# Fitting a nanobody to a helical surface of Pseudomonas secretion protein G

A helical surface that mixes hydrophobic and charged side chains poses a chemical problem: a binder must cover the oily patches without stripping water from polar groups and leaving them unpaired. Here the surface belongs to Pseudomonas secretion protein G from Morganella, and the binder is a nanobody. All structures and changes in binding below are predictions, not measurements.

Target sequence: MTDYSDERLLAEISLAGILAGKYQEAESIATWLLTQDKKYHESGKLIMVTSWHACKRYTDIINLLSEECSASLLPFKALSEYHIGLNHTLKNTIKTLKSDGNNELMAFAKQFEEDLFL

Starting nanobody: QVQLVESGGGLVQAGGSLRLSCAASGRTFGIFAMGWFRQAPGKERESVAAISLSGSSTHYADSVKGRFTISRDNSKNTVYLQMNSLKPEDTAVYYCAALIFSLGGYWGVVLYWGQGTQVTVSS

Predicted starting complex, target first:
């Protein structure tokens, strides 16, 4: 509980830092989280992909999220696949979001699919 | 890339009203939650209001509740901020933002920012 609260604080500080252009600092925190217990890896990945998205590092995002990842990170994968034109893989990511996501992630997937195919 | 362009800012007397608009370009406007943020001189940028991608859920900073209303029109790729009962403390540059969902209780991850529009409230 205390560790989870500290994790969220670090993520919030890191995301605010990314808005201010502090990419290196945010990525250092993310790297540290990724070396910790598996329960911190979602936050580490979130910070990393947010920084990489701001820097347009789409292939890096896709590679990080290619194997196992939380459905809550899949919007970053989908956006990255869209940006570099990986349409086949993007359709699979959307399908996963529709089957495994919560209501917000399902709404994202449905709208994304509609916007791209209209 | 999504591009966001704000309009509707200006000078207004305290107690007055302004309506900000944010026009979004790009094919994927509807996949984003949208928000308005503001930054007063010498202060950190702060969230003002946010609206879910469907428009069904809205959130407001305590300082603007009851005075400001966020809305969106997905057919026009536009988000609005109706600002009523304006106070000098509302003076700031207002930024439109496109967001992806918050994870684990964060308020949304901002992916795209507008250039900002100045709102000045005189007493």
């Amino acid at each position: 509980m205390t560790d989870y609260s500290d994790e969220r604080l670090l993520a919030e500080i890191s995301l605010a830092g990314i808005l201010a252009g502090k990419y290196q600092e945010a990525e250092s925190i993310a790297t540290w989280l990724l070396t910790q217990d598996k329960k911190y890896h979602e936050s580490g990945k979130l910070i990393m992909v947010t920084s990489w998205h701001a820097c347009k590092r789409y292939t890096d995002i896709i590679n990080l999220l290619s194997e196992e990842c939380s459905a809550s990170l899949l919007p970053f994968k989908a956006l990255s696949e869209y940006h570099i034109g990986l349409n086949h893989t993007l359709k699979n990511t959307i399908k996963t979001l529709k089957s495994d996501g919560n209501n917000e992630l399902m709404a994202f997937a449905k709208q994304f699919e509609e916007d791209l195919f209209l | 890339q999504v591009q966001l362009v704000e309009s509707g800012g200006g000078l207004v007397q305290a107690g007055g009203s302004l309506r900000l608009s944010c026009a979004a370009s790009g094919r994927t406007f509807g996949i984003f939650a949208m928000g308005w943020f503001r930054q007063a001189p010498g202060k950190e940028r702060e969230s003002v209001a946010a609206i879910s991608l469907s428009g069904s859920s809205t959130h407001y900073a305590d300082s603007v509740k009851g005075r400001f209303t966020i809305s969106r029109d997905n057919s026009k790729n536009t988000v609005y901020l109706q600002m009523n009962s304006l106070k000098p403390e509302d003076t700031a540059v207002y930024y439109c933002a496109a967001l992806i969902f918050s994870l684990g209780g964060y308020w949304g991850v901002v992916l795209y920012w507008g250039q900002g529009t100045q709102v000045t409230v005189s007493s």

Numbering runs sequentially along each chain, not by an antibody scheme. Each step swaps binder residues in the template, the best design so far. The starting nanobody has no reliably predicted position on the target.

## 1. Phe32 to Ile and Gly105 to Ser

These swaps fall in the binding loops CDR1 and CDR3, respectively, where neither old residue has known contacts. Predicted affinity decreases, and both are discarded. The binder's position remains uncertain, so contacts cannot explain the loss.

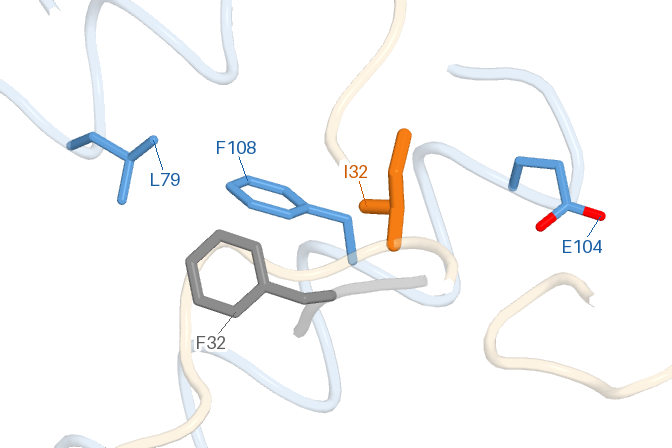
Phe32 to Ile, with the old side chain gray, the new one orange, and target Leu79, Glu104 and Phe108 blue. Only one of the repeated predictions is pictured each time, with dashes for its possible hydrogen bonds; a bond that most other predictions lack is treated as absent in the text.

## 2. Gly30 to Ser and Tyr106 to Ile

CDR1 gives up a flexible glycine and CDR3 an aromatic ring, neither with an established partner. The variant performs about the same in silico. It still has no dependable placement, and the template stays.

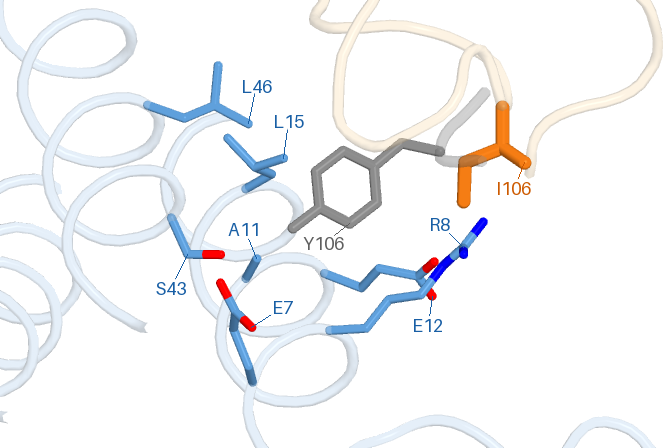
Tyr106 to Ile, with target Arg8, Ala11 and Leu15.

## 3. Ile31 to Gln and Phe32 to Tyr

Adjacent CDR1 residues, their contacts still undefined, become more polar. By the model, this variant is less likely to bind, and it is dropped. No trustworthy complex emerges to show why.

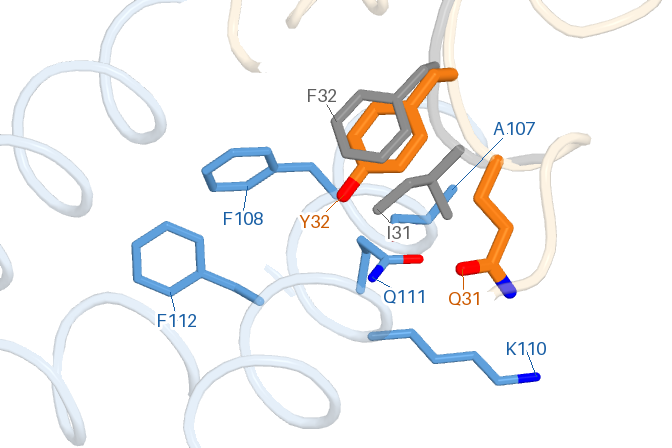
Ile31 to Gln and Phe32 to Tyr, with the old binder overlaid on the new pose near target Phe108, Gln111 and Phe112.

## 4. Phe29 to Ile and Gly104 to Asp

CDR1 loses a ring and CDR3 acquires a negative charge, again at positions without assigned partners. Predicted affinity is essentially unchanged. The placement stays unresolved, and neither swap is kept.

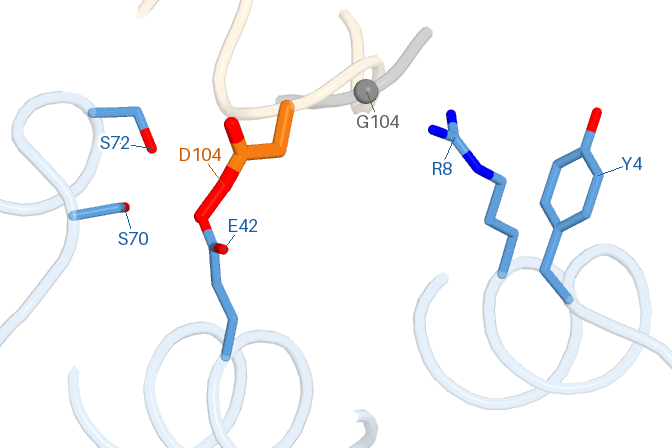
Gly104 to Asp, with target Tyr4, Arg8 and Glu42.

## 5. Leu103 to Phe

A CDR3 leucine with no known contacts becomes aromatic. The modelled interaction holds about level, so leucine stays. The new ring rests on target Glu42 and Leu46, but that contact brings no evident advantage.

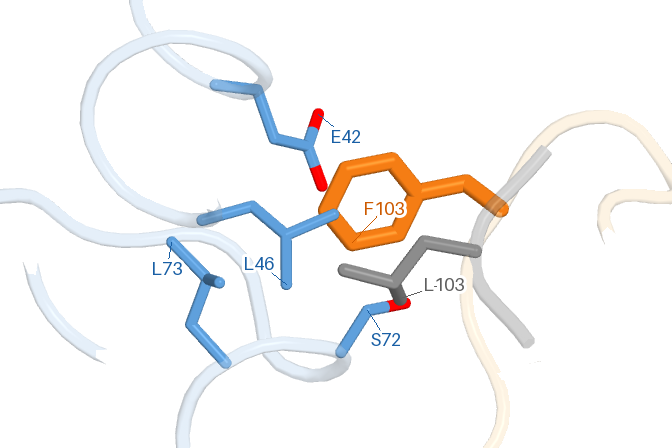
Leu103 to Phe, with target Glu42, Leu46, Ser72 and Leu73.

## 6. Phe101 to Arg and Ser102 to His

These CDR3 neighbours have no defined partners in the template. Predicted affinity increases greatly, and both swaps are carried forward.

His102 hydrogen-bonds to target Glu42 and packs against it, Leu46 and Ser72, while Arg101 only grazes target Ser72 and Glu104. Histidine plausibly suits this mixed patch by combining a flat ring with polar nitrogens, although this step cannot divide the credit.

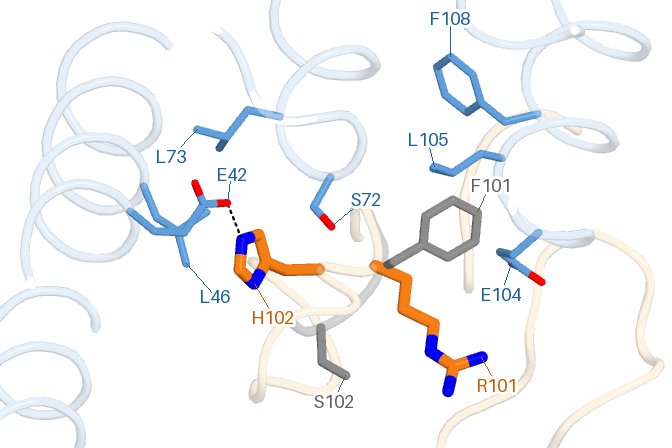
Phe101 to Arg and Ser102 to His, with target Glu42, Leu46, Ser72 and Glu104.

## 7. Leu53 to Ile

Binder Leu53, in CDR2, lies against target Glu104, Ala107 and Phe108. Its isomer underperforms in silico and is not kept. Isoleucine retains those partners and adds a backbone hydrogen bond to target Glu104, so the contacts leave the loss unexplained.

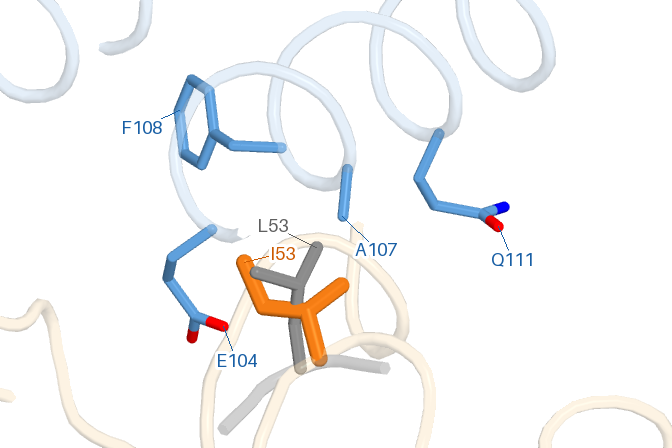
Leu53 to Ile, with target Glu104, Ala107 and Phe108.

## 8. Leu111 to Phe and Tyr112 to Phe

In CDR3, Leu111 rests on target His53, and Tyr112 brushes target His53 and His83. The modelled interaction gets much weaker, and the template stands. The binder can no longer be placed reliably. Added bulk, the missing hydroxyl or both could be responsible.

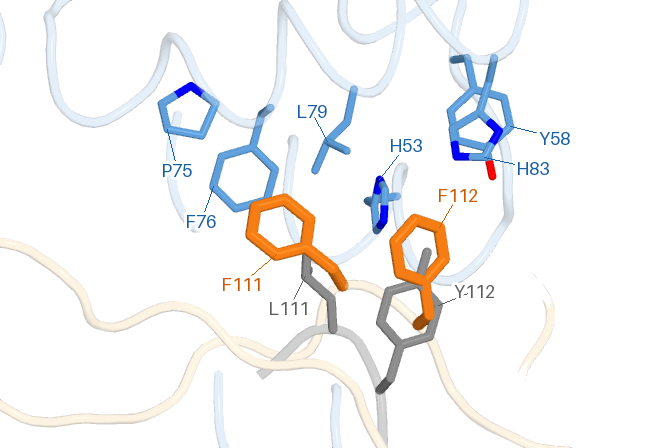
Leu111 to Phe and Tyr112 to Phe, with target His53, Phe76 and His83.

## 9. Gly105 to Phe and Val109 to Pro

In CDR3, Gly105 makes a backbone hydrogen bond to target Arg8, and Val109 touches target Leu46, Thr50 and Phe76. The variant outperforms the template in silico and replaces it.

Phe105 packs against target Arg8, Ala11 and Leu46, while Pro109 keeps valine's partners and adds target Leu15. Among other shifts, binder Ile100 gains target Leu79, binder Leu53 leaves target Glu104, and binder Tyr106 leaves target Arg8 and Ala11. Broader hydrophobic cover and a stiffer loop may both contribute.

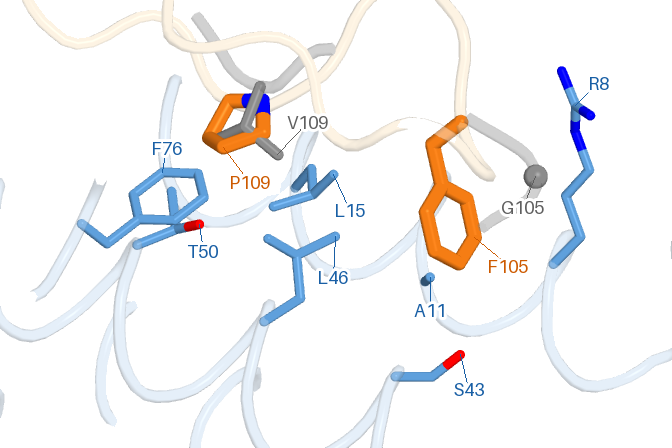
Gly105 to Phe and Val109 to Pro, with target Arg8, Ala11, Leu15, Leu46 and Phe76.

## 10. Thr28 to Glu

Thr28 in CDR1 contacts target Tyr82 and Phe112. Predicted affinity increases, and glutamate joins the template. It keeps target Tyr82 and trades Phe112 for Leu116. No salt bridge appears, so the benefit may come from a longer, flexible chain that packs while leaving its charge in water.

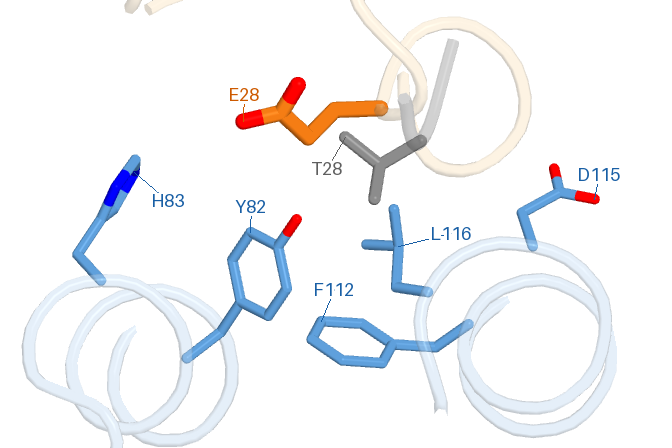
Thr28 to Glu, with target Tyr82, Phe112 and Leu116.

## 11. Glu28 to Tyr and Ser52 to His

Binder Glu28 sits against target Tyr82 and Leu116, while Ser52 in CDR2 just reaches target Glu104. The modelled interaction gets weaker, and both swaps are dropped. Tyr28 touches target Leu79 and Tyr82, and His52 meets target Glu104. Losing target Leu116 or accommodating larger rings may be the cost.

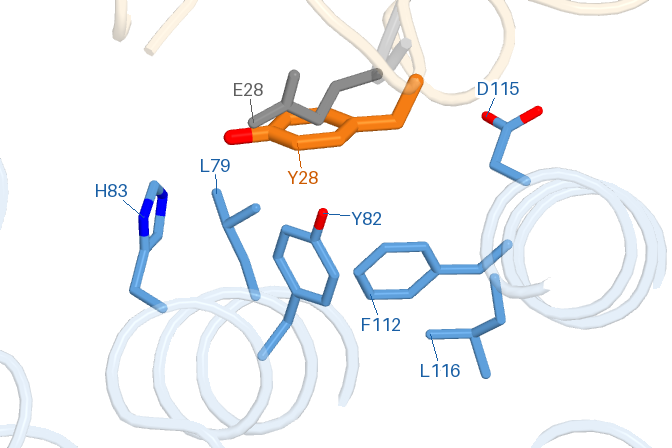
Glu28 to Tyr, with target Leu79, Tyr82 and Leu116.

## 12. Tyr106 to Gly

By now, Tyr106 in CDR3 has no persistent target partner. The glycine variant is more likely to bind, by the model, and becomes the template. Gly106 merely skims target Arg8, so contacts explain little. Removing an idle ring may let the remodelled loop settle more easily.

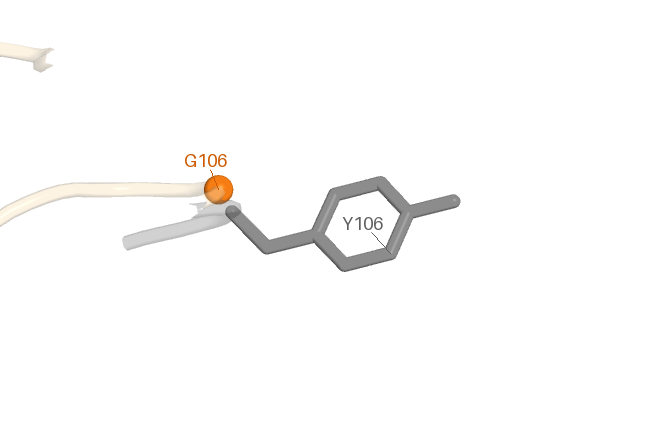
Tyr106 to Gly, with no target residue close enough to draw.

## 13. Arg101 to Ser

In the current template, binder Arg101 packs against target Glu104 and forms a salt bridge with it. Predicted affinity decreases sharply, so arginine stays.

Serine still touches and hydrogen-bonds to that glutamate but cannot balance its charge. Binder His102 also loses target Glu42, and binder Ile100 loses target Phe108, suggesting that the salt bridge positions the neighbouring residues.

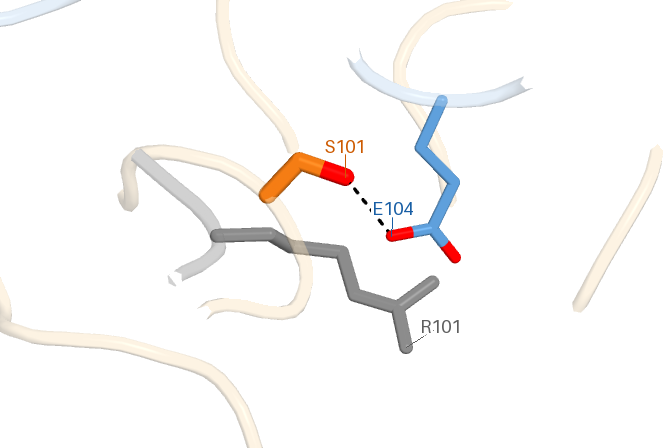
Arg101 to Ser, with target Glu104.

## 14. Ser57 to Glu and His102 to Leu

Ser57 in CDR2 has no lasting contact, whereas binder His102 hydrogen-bonds to target Glu42 and also touches Leu46, Ser72 and Leu73. The variant underperforms by a wide margin in silico and is discarded.

Glu57 finds no steady partner, and Leu102 keeps only target Leu46 and Ser72. Contacts with target Leu105, Phe108 and Phe117 also disappear. The lost hydrogen bond is a likely cause, though the added charge may contribute.

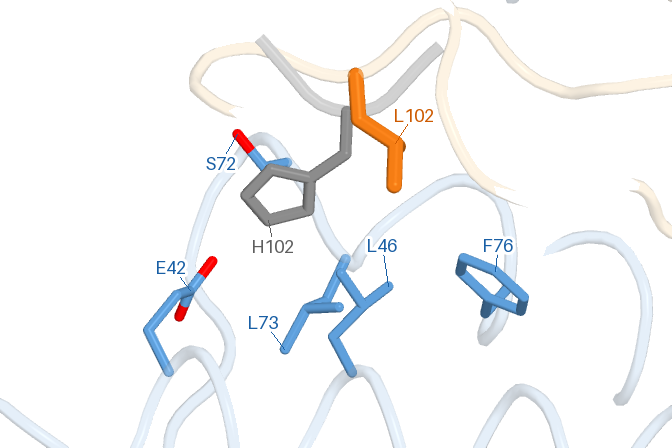
His102 to Leu, with target Glu42, Leu46, Ser72 and Leu73.

## 15. Phe105 to Tyr and Tyr112 to Leu

Binder Phe105 covers target Arg8, Ala11, Ser43 and Leu46, and binder Tyr112 now hydrogen-bonds to target His53 and His83. By the model, the variant is far less likely to bind, and neither swap is kept.

Tyr105 gains a hydrogen bond to target Ser43, but Leu112 holds neither histidine, and packing shifts elsewhere. The loss may reflect those broken bonds, the cost of burying a new hydroxyl, or both.

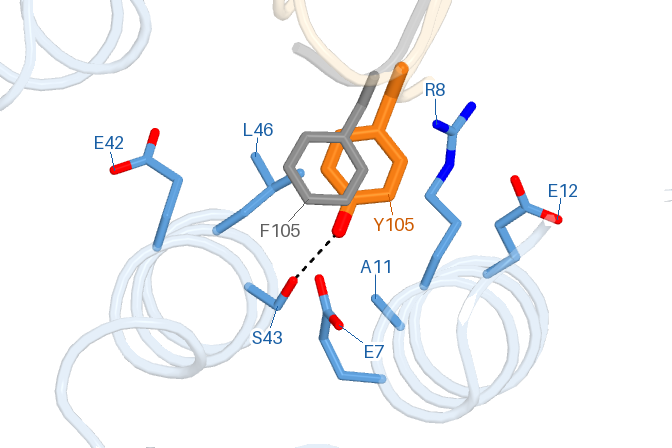
Phe105 to Tyr, with target Arg8, Ala11, Ser43 and Leu46.

## 16. Tyr112 to Ser

Binder Tyr112, which lies against target His53 and bonds to it and His83, now changes alone. The modelled interaction gets weaker, and tyrosine stays. Serine makes no stable contact, probably because its hydroxyl cannot reach as far. Meanwhile, target Leu19 exchanges binder Arg45 for Val110.

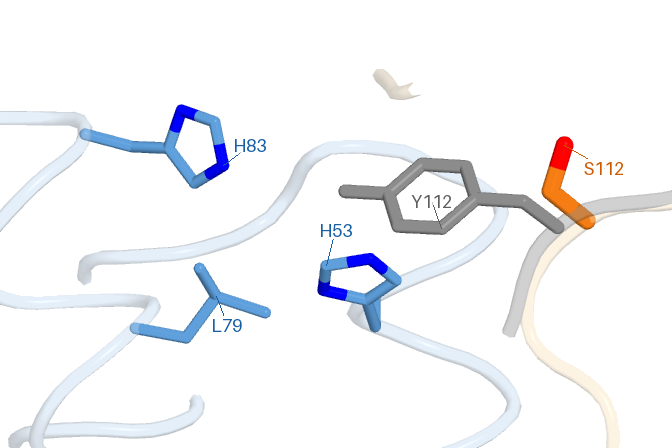
Tyr112 to Ser, with target His53, Leu79 and His83.

## The resulting design

The overall best is the template from step 12, with far higher predicted affinity than the start and a confidently modelled interface. It carries Thr28 to Glu, Phe101 to Arg, Ser102 to His, Gly105 to Phe, Tyr106 to Gly and Val109 to Pro.

Final nanobody: QVQLVESGGGLVQAGGSLRLSCAASGREFGIFAMGWFRQAPGKERESVAAISLSGSSTHYADSVKGRFTISRDNSKNTVYLQMNSLKPEDTAVYYCAALIRHLGFGWGPVLYWGQGTQVTVSS

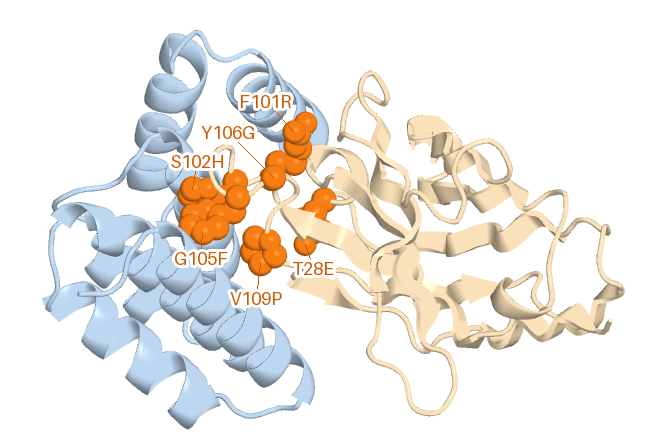
The final complex, with the target pale blue, the binder pale orange and side chains that differ from the start as orange spheres.

## What this target wants

The predictions favor a CDR3 that pairs with the target's polar groups: a long cation at 101 for target Glu104, a hydrogen-bonding ring at 102 for target Glu42, and tyrosine at 112 for target His53 and His83. Alongside these, hydrophobic binder residues Ile100, Phe105, Pro109 and Leu111 cover the surface around target Leu46, Phe76 and Leu79, with glycine preferred at binder position 106.

Outside CDR3, they favor glutamate at 28 beside target Tyr82 and Leu116, with nonpolar Ile31 and Leu53 against target Phe108. They disfavor shortening binder residues 101 or 112 to serine and placing isoleucine at 53. Paired swaps also caution, less conclusively, against nonpolar replacements at 102 and 112. A new hydrogen bond alone does not ensure a predicted gain.